# Recognizing a helix and its neighbouring surface on an isoleucine patch protein

The target, a carbonic anhydrase or acetyltransferase of the isoleucine patch superfamily, posed the problem of matching a surface on which nonpolar and charged groups lay close together. One of its helices presented alanines and a leucine, whose side chains cannot form hydrogen bonds, alongside glutamate, arginine and histidine. Nearby strands and loops added methionines, a phenylalanine and more polar groups. A binder had to cover the hydrocarbon while leaving the charges with water or with suitable partners.

Target sequence: MTPSRFTLDGISPEIHPEAWVAPGAVLIGAVTLAAHANIWFNCTLRADNNTITIGERTNIQDGTIIHVNAGAAFAARIGADVTVGHAAIIHACTLHDRAFVGMGAIVLDGAIIEPGGMLAAHSTLPPGKRIGPDELWMGSPARLVRVMDAAEQALRAATAPHYVALAARYRRGLQPS

The starting design was a minibinder of 73 residues: SDADEADVRVVVETKKDGDKTTIIVRFLNAAGQVVLTVTINTDADGNVTIDPKPNPNVPKDPAVLRRASIFLV

Modelled complex:
Amino acid sequence: MTPSRFTLDGISPEIHPEAWVAPGAVLIGAVTLAAHANIWFNCTLRADNNTITIGERTNIQDGTIIHVNAGAAFAARIGADVTVGHAAIIHACTLHDRAFVGMGAIVLDGAIIEPGGMLAAHSTLPPGKRIGPDELWMGSPARLVRVMDAAEQALRAATAPHYVALAARYRRGLQPS
Amino acid sequence: SDADEADVRVVVETKKDGDKTTIIVRFLNAAGQVVLTVTINTDADGNVTIDPKPNPNVPKDPAVLRRASIFLV
Repeated sequence: MTPSRFTLDGISPEIHPEAWVAPGAVLIGAVTLAAHANIWFNCTLRADNNTITIGERTNIQDGTIIHVNAGAAFAARIGADVTVGHAAIIHACTLHDRAFVGMGAIVLDGAIIEPGGMLAAHSTLPPGKRIGPDELWMGSPARLVRVMDAAEQALRAATAPHYVALAARYRRGLQPS
Repeated sequence: SDADEADVRVVVETKKDGDKTTIIVRFLNAAGQVVLTVTINTDADGNVTIDPKPNPNVPKDPAVLRRASIFLV
């Protein structure tokens, strides 16, 4: 049996009963998962010198790493209805409600994504930079591309509830072969 | 290119039927043809499905694909 949740220095992950953590995900220390948060395969959430908080209905997709840094500003604070795509790196930053981080993207220390803001796939948000509400940023280093229109906001917004339903399906039906 | 992507138009239609919601997002090429339709369904229980459907009668359009792929995970 391979443990997936670890106590470090007497501090253990706090996982809401409605949250789901896939096999192969590793949670260490001061991690808090709210209701319907869903953590996918082979993620590492390591809260060894600060806290990681994950809001309701947020999805953290396969292979994503979340880490923190010492200092009051460098917790990882992730709100509700956030999408973090596959294999992202989320480091000591704040992702407000409905933020969207594309697959393979990197968000660095002290950066902020405001409600509904989006960092495109394979993009880097440098330390201390801020994505404003409903803004789409792309590139490495990322730059503002546009404010998303209603169609784009609908597409961005659909993923979190879709993943909640998907996680419920996995909770019911995933079996070892 | 980025210039080709600027020619992609995205159109949204929302339909409600009681507690069910359907959002239809259409990606159009420069000629005004629908290349890709993404249907987002929310059922009465709040379950969301996302169903992308390419138009088989229109050639693949790399600019549409690049624009749409931003949002499909």

All structures and binding effects described here were predicted by computation, and none was measured in a laboratory.

In the starting design, the binder's four strands lay against the target helix from Ala151 to Ala165. The binder's second helix and terminal loop reached the adjoining surface, around target residues Phe100, Met118 and Met138. Each step was made on the best design so far and compared with it.

## The binder's strands along the target helix

The first step tried Val10→Leu, and predicted binding to the target rose sharply. In the binder's first strand, valine had rested against target Ala151, and leucine kept that contact, while binder Val12 gained one with target Ala150. Alanine projects very little from a helix, so the longer leucine may have closed the space between strand and helix more effectively. Leu10 was carried forward.

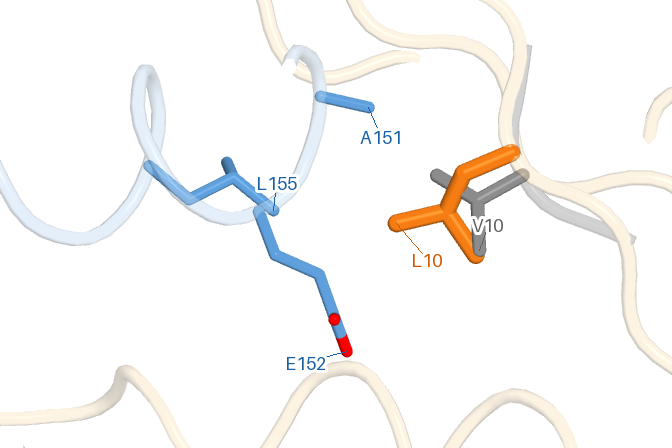
Val10→Leu, with the old side chain in gray, the new one in orange, and target Ala151, Glu152 and Leu155 in blue. In every panel, a dashed line is a polar contact in that particular model; the discussion ignores those that don't recur across predictions.

Carrying Val25→Phe and Arg67→Glu, the binder was predicted to be far weaker than the best design so far. In the second strand, valine had touched target Leu155, and the larger ring also reached Ala151 and Ala154. In the second helix, arginine had formed a salt bridge with target Glu152 while lying against the like-charged Arg146; glutamate paired with Arg146 and sat near the like-charged Glu152.

Elsewhere, binder Val12 lost target Ala150 and binder Val38 lost target Leu155. The ring may have propped the sheet away from the helix, although its effect could not be separated from that of the charge reversal. Neither mutation was kept.

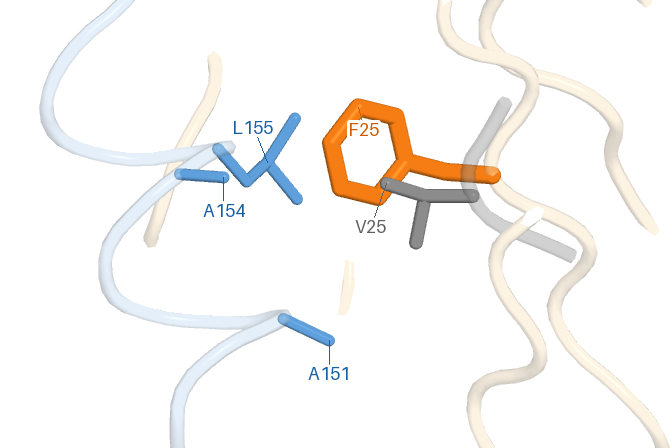
Val25→Phe beside target Ala151, Ala154 and Leu155.

With Val25→Met and Ile40→Phe, modelled binding was severely impaired relative to the best design so far. Both original residues had met target Leu155, and Ile40, in the binder's third strand, had also met target Ala158. The variant could not be placed reliably on the target, so its contacts were unknown. Enlarging two side chains around the same leucine plausibly crowded the interface, and the pair was discarded.

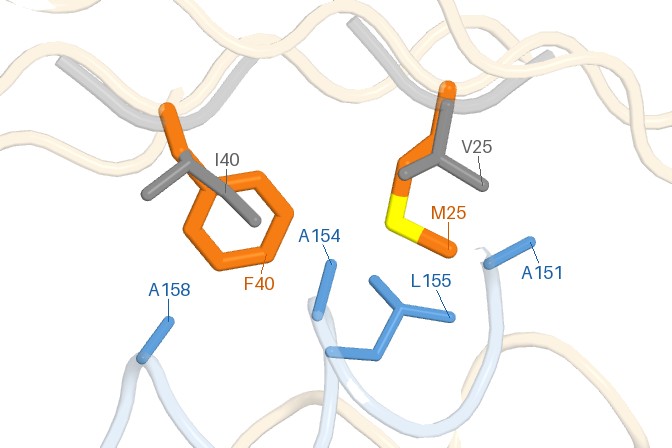
Val25→Met and Ile40→Phe, superimposed on the earlier design's pose, with target Ala151, Ala154, Leu155 and Ala158.

## An outlying loop and the first strand

The next step tried Val58→Ala, and computed binding held about steady. This binder loop position made no lasting contact with the target as either residue, so trimming it presumably removed nothing from the interface. Val58 stayed.

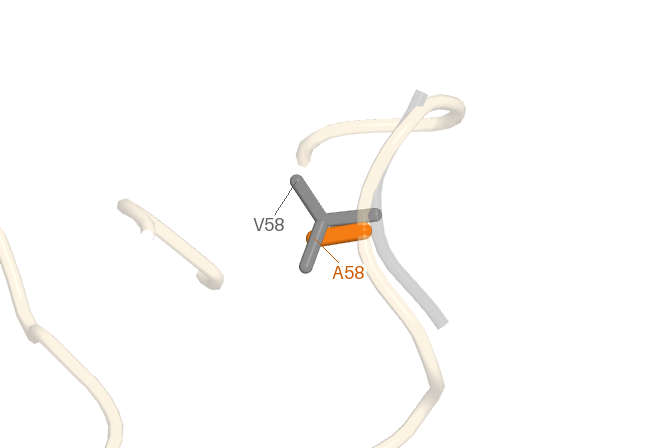
Val58→Ala, with no target residue near enough to be drawn.

Carrying Leu10→Arg and Phe27→Met, the binder was expected to be weaker than the best design so far. Arginine preserved leucine's contact with target Ala151 and formed salt bridges with target Asp149 and Glu152, though it also approached the positive Arg146. In the second strand, methionine only grazed target Leu155, against which phenylalanine had packed.

Binder Val73 gained a backbone hydrogen bond to target Tyr163, but binder Arg67 lost its bridge to Glu152 and binder Ile70 lost target Met138. The new ion pairs apparently did not repay the lost bridge and packing, as can happen when charges must give up water to meet. Both mutations were dropped.

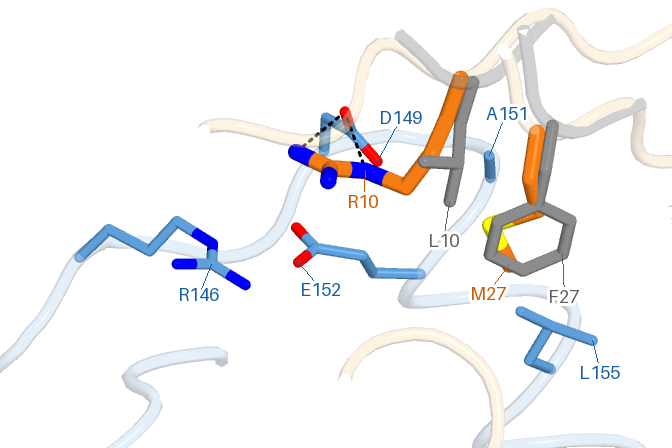
Leu10→Arg and Phe27→Met with target Arg146, Asp149, Ala151, Glu152 and Leu155.

With Arg9→Lys and Val12→Leu, the binder was improved in predicted binding over the best design so far. Position 9 had no persistent target contact before or after, and Leu12 lay against target Ala150 and Ala151, as valine had. A longer aliphatic side chain in the first strand may again have fitted the alanines better, but the mutations were not tested separately. Both were carried forward.

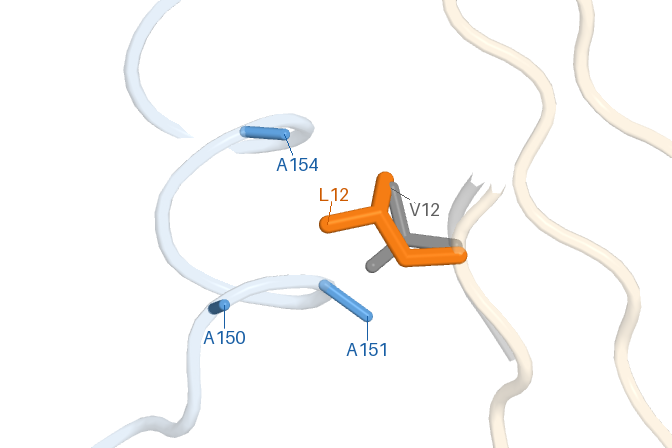
Val12→Leu opposite target Ala150, Ala151 and Ala154.

## Around target His162 and Ala158

Asn47→Asp and Thr49→Asp were tried together, and binding remained much the same in the model. In the binder's fourth strand, position 47 still touched target Ala165, and position 49 still only brushed target His162. The added carboxylates formed no salt bridges and probably remained exposed enough to keep their water. Neither was adopted.

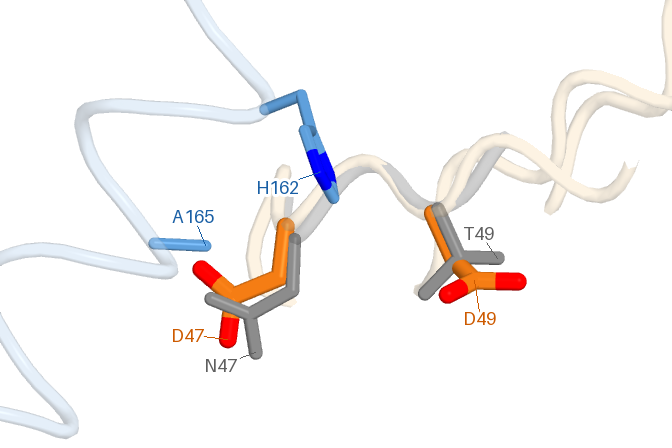
Asn47→Asp and Thr49→Asp near target His162 and Ala165.

Carrying Leu12→Trp and Ile50→Asn, the binder was computed to be much weaker than the best design so far. Tryptophan retained the contacts with target Ala150 and Ala151. In the fourth strand, isoleucine had packed against target Ala158 and His162, whereas asparagine made only a backbone hydrogen bond to His162.

The surrounding contacts shifted as well. Binder Asp51 and Pro52 came against His162, and binder Val48 lost its backbone hydrogen bond to that histidine. Binder Ile40 and Asn47 parted from target Leu155 and Ala165, respectively. This pattern suggested a displaced sheet, whether from tryptophan's bulk, the loss of isoleucine's nonpolar surface, or both. The pair was set aside.

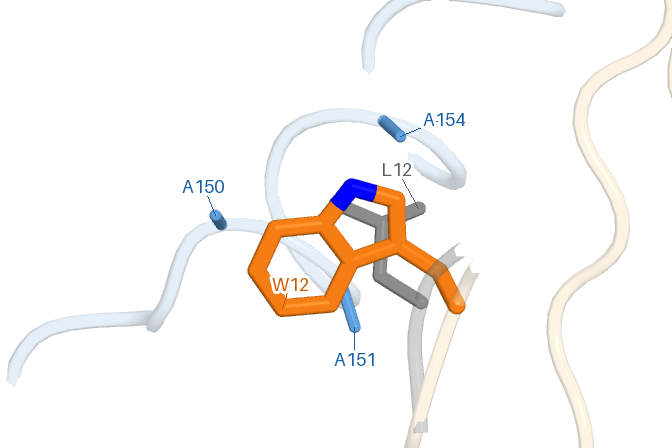
Leu12→Trp beside target Ala150, Ala151 and Ala154.

With Ile40→Ser and Arg67→Asp, predicted binding was greatly impaired in relation to the best design so far. No dependable arrangement of the complex emerged. Serine is small and polar, an unlikely replacement for isoleucine against target Leu155 and Ala158, and aspartate could not reproduce arginine's salt bridge with target Glu152. Either loss might have accounted for the result, and neither mutation was retained.

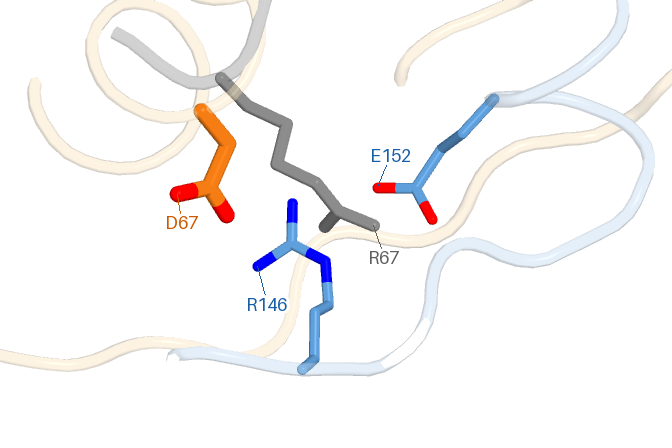
Arg67→Asp with target Arg146 and Glu152.

## The binder's helices and terminal loop

The following step tried Asp7→Lys and Leu72→Phe, and modelled binding rose. Position 7, in the binder's first helix, had no stable target contact in either form. Position 72, in the terminal loop, only skimmed target Met103 before and after. Binder Leu10 gained a contact with target Glu152, but the contacts at the mutated positions did not explain the improvement. Both mutations were carried forward.

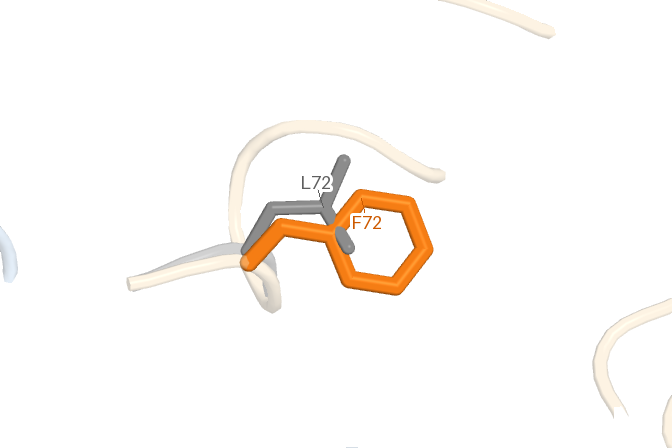
Leu72→Phe, with no target residue close enough to appear.

Carrying Ile70→Gln, the binder was predicted to bind about as well as the best design so far. Isoleucine, in the second helix, had lain against target Met118, Leu136 and Met138. Glutamine kept Met138, touched target Ala120 and formed a hydrogen bond to the backbone of target Ala121. The new interactions may have offset the lost nonpolar packing. Ile70 remained in place.

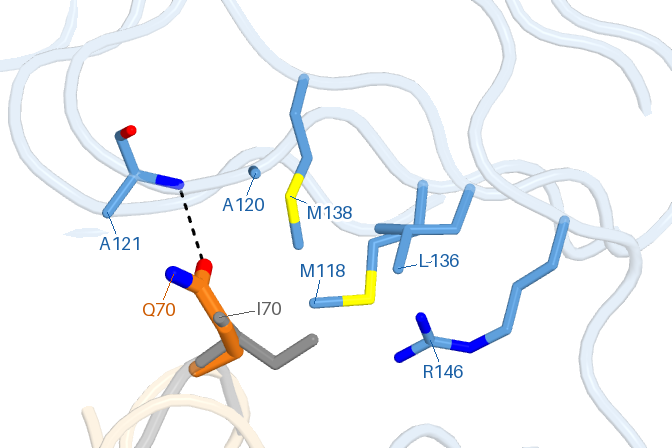
Ile70→Gln among target Met118, Ala120, Ala121, Leu136 and Met138.

With Phe71→Lys and Val73→Leu, computed binding fell far below that of the best design so far. The phenylalanine, in the second helix, had nestled among target Met118, Met148, Glu152, Leu155 and Arg156. The terminal valine had touched target Gln61 and Phe100 and made a backbone hydrogen bond to Tyr163. The variant had no trustworthy bound structure. Replacing a well-surrounded ring with a charged chain was a plausible cause, although the larger terminal residue could also have interfered. The pair was not kept.

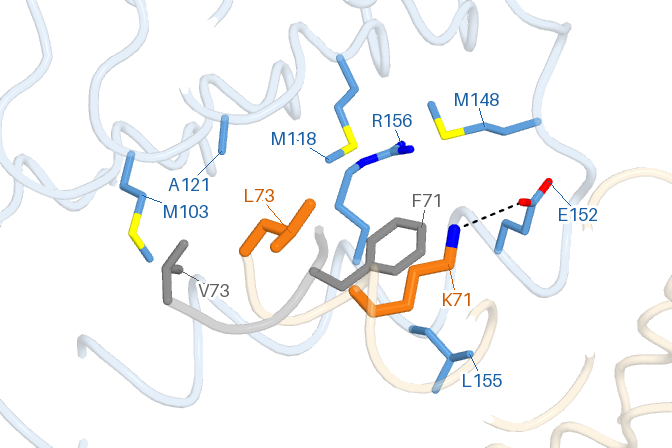
Phe71→Lys and Val73→Leu with target Met103, Met118, Met148, Glu152, Leu155 and Arg156.

## The third and fourth strands

When Ile40→Met was tried, predicted binding was essentially level. Methionine covered target Leu155 and Ala158 just as isoleucine had, which suggested that a flexible nonpolar side chain of similar volume could do the same work. The design kept Ile40.

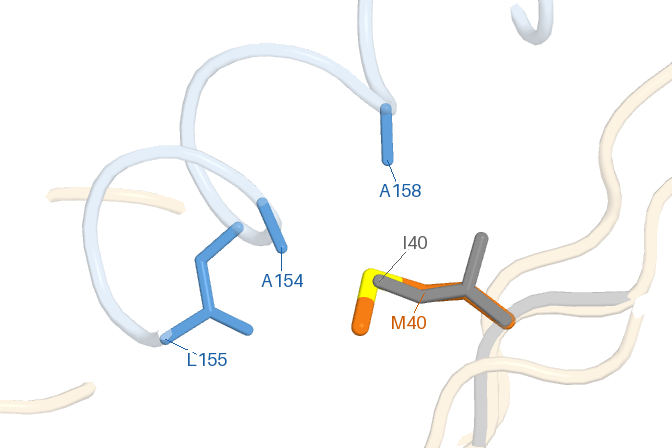
Ile40→Met opposite target Ala154, Leu155 and Ala158.

Carrying Asp51→Thr, the binder was expected to be about as strong as the best design so far. Neither residue at this fourth-strand position engaged the target consistently, so the negative charge seemed to matter little to recognition. The mutation was not taken further.

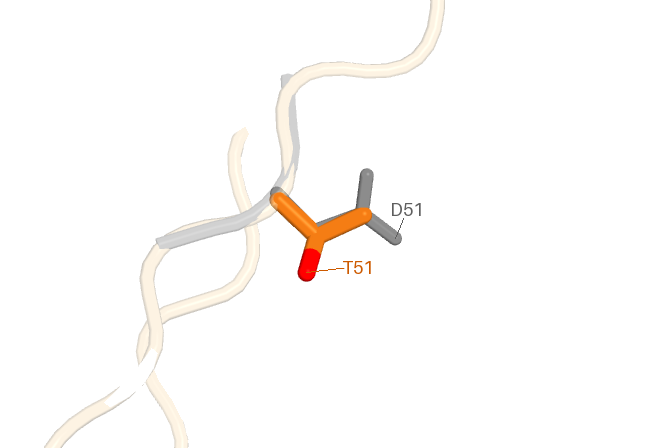
Asp51→Thr, with no target residue within drawing range.

## The surface around target Met118 and Phe100

With Ile70→Pro, the binder was impaired in modelled binding relative to the best design so far. Isoleucine's packing against target Met118, Leu136 and Met138 gave way to glancing contacts with Phe100 and Met118, and binder Leu10 lost target Glu152. Unlike glutamine, proline supplied no hydrogen bond in exchange for the lost packing. Lacking a backbone amide hydrogen, it may also have disturbed the binder's helix. Isoleucine was retained.

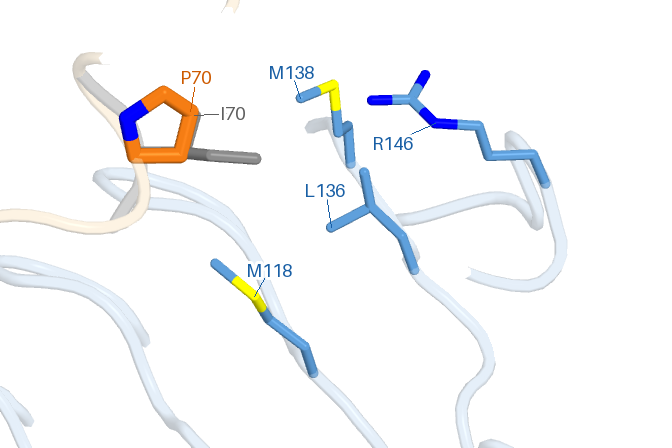
Ile70→Pro with target Met118, Leu136, Met138 and Arg146.

Another step tried Phe71→Tyr, and binding held roughly steady in the prediction. Tyrosine preserved the ring's contacts with target Met118, Met148, Glu152, Leu155 and Arg156, and added a hydrogen bond to Glu152. That bond perhaps only repaid the cost of taking the hydroxyl out of water. Phe71 stayed.

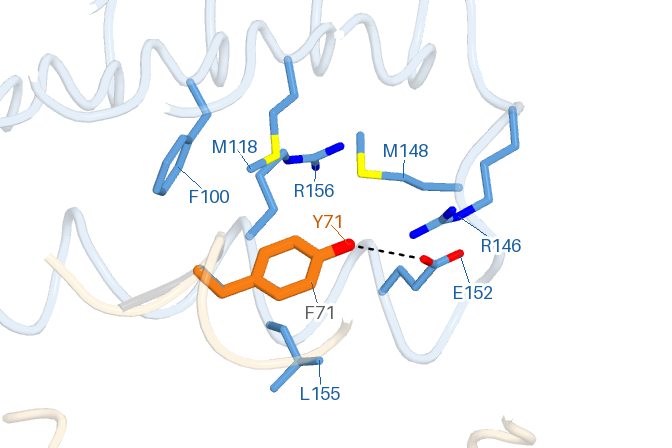
Phe71→Tyr among target Met118, Met148, Glu152, Leu155 and Arg156.

Carrying Arg67→Asn and Val73→Lys, the binder was predicted to be far weaker than the best design so far. Its position on the target was too uncertain for contacts to be assigned. Neutral asparagine could not maintain the salt bridge with target Glu152, and lysine put a long, charged side chain where valine had fitted against target Gln61 and Phe100. Either or both could have been responsible, and neither was carried forward.

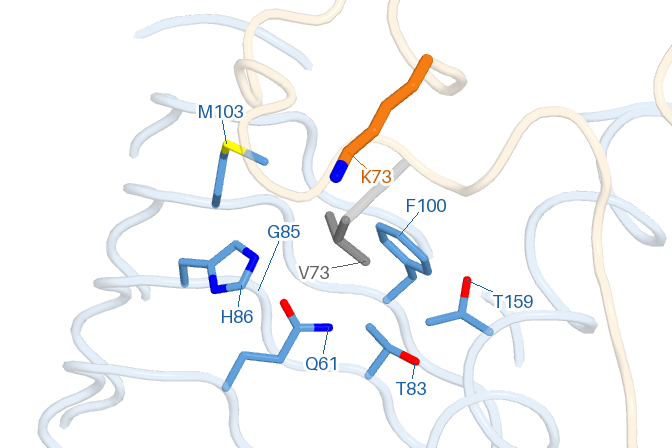
Val73→Lys with target Gln61, His86, Phe100, Met103 and Thr159.

## The interface as a whole

The best design overall combined Asp7→Lys, Arg9→Lys, Val10→Leu, Val12→Leu and Leu72→Phe. Its predicted binding was far better than that of the starting design, and its interface was modelled with confidence.

Final sequence: SDADEAKVKLVLETKKDGDKTTIIVRFLNAAGQVVLTVTINTDADGNVTIDPKPNPNVPKDPAVLRRASIFFV

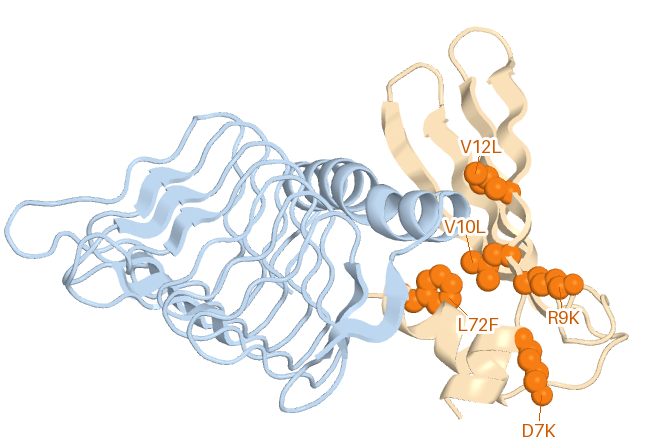
The whole final complex, with the target in pale blue, the binder in pale orange, and side chains that differ from the start as orange spheres.

Along the target helix, the predictions favored a continuous nonpolar face. Leucines at binder positions 10 and 12 suited the region of target Ala150 and Ala151, although only the benefit of Leu10 was isolated. Binder Val25, Phe27, Val38 and Ile40 gathered around target Leu155, with methionine an acceptable substitute at position 40. Binder Val48 and Ile50 extended the face across target Ala158, Pro161 and His162, supported by a backbone hydrogen bond from Val48.

On the adjoining surface, the favored designs had an aromatic ring, phenylalanine or tyrosine, at binder position 71. Position 70 accepted either isoleucine for packing or glutamine with a hydrogen bond. These designs also kept the compact Val73 and the salt bridge from binder Arg67 to target Glu152, though neither binder residue was varied alone. Binder positions 47, 49, 51 and 58 tolerated the substitutions tried.

The predictions disfavored proline at binder position 70. On the less direct evidence of paired mutations, they also argued against added bulk at position 25, small polar residues at 40 and 50, and positive charges at 10, 71 and 73. New salt bridges and hydrogen bonds brought no evident gain in predicted binding, and the favored approach was to preserve the packing around target Leu155 while fitting moderately sized aliphatic side chains against the target's alanines.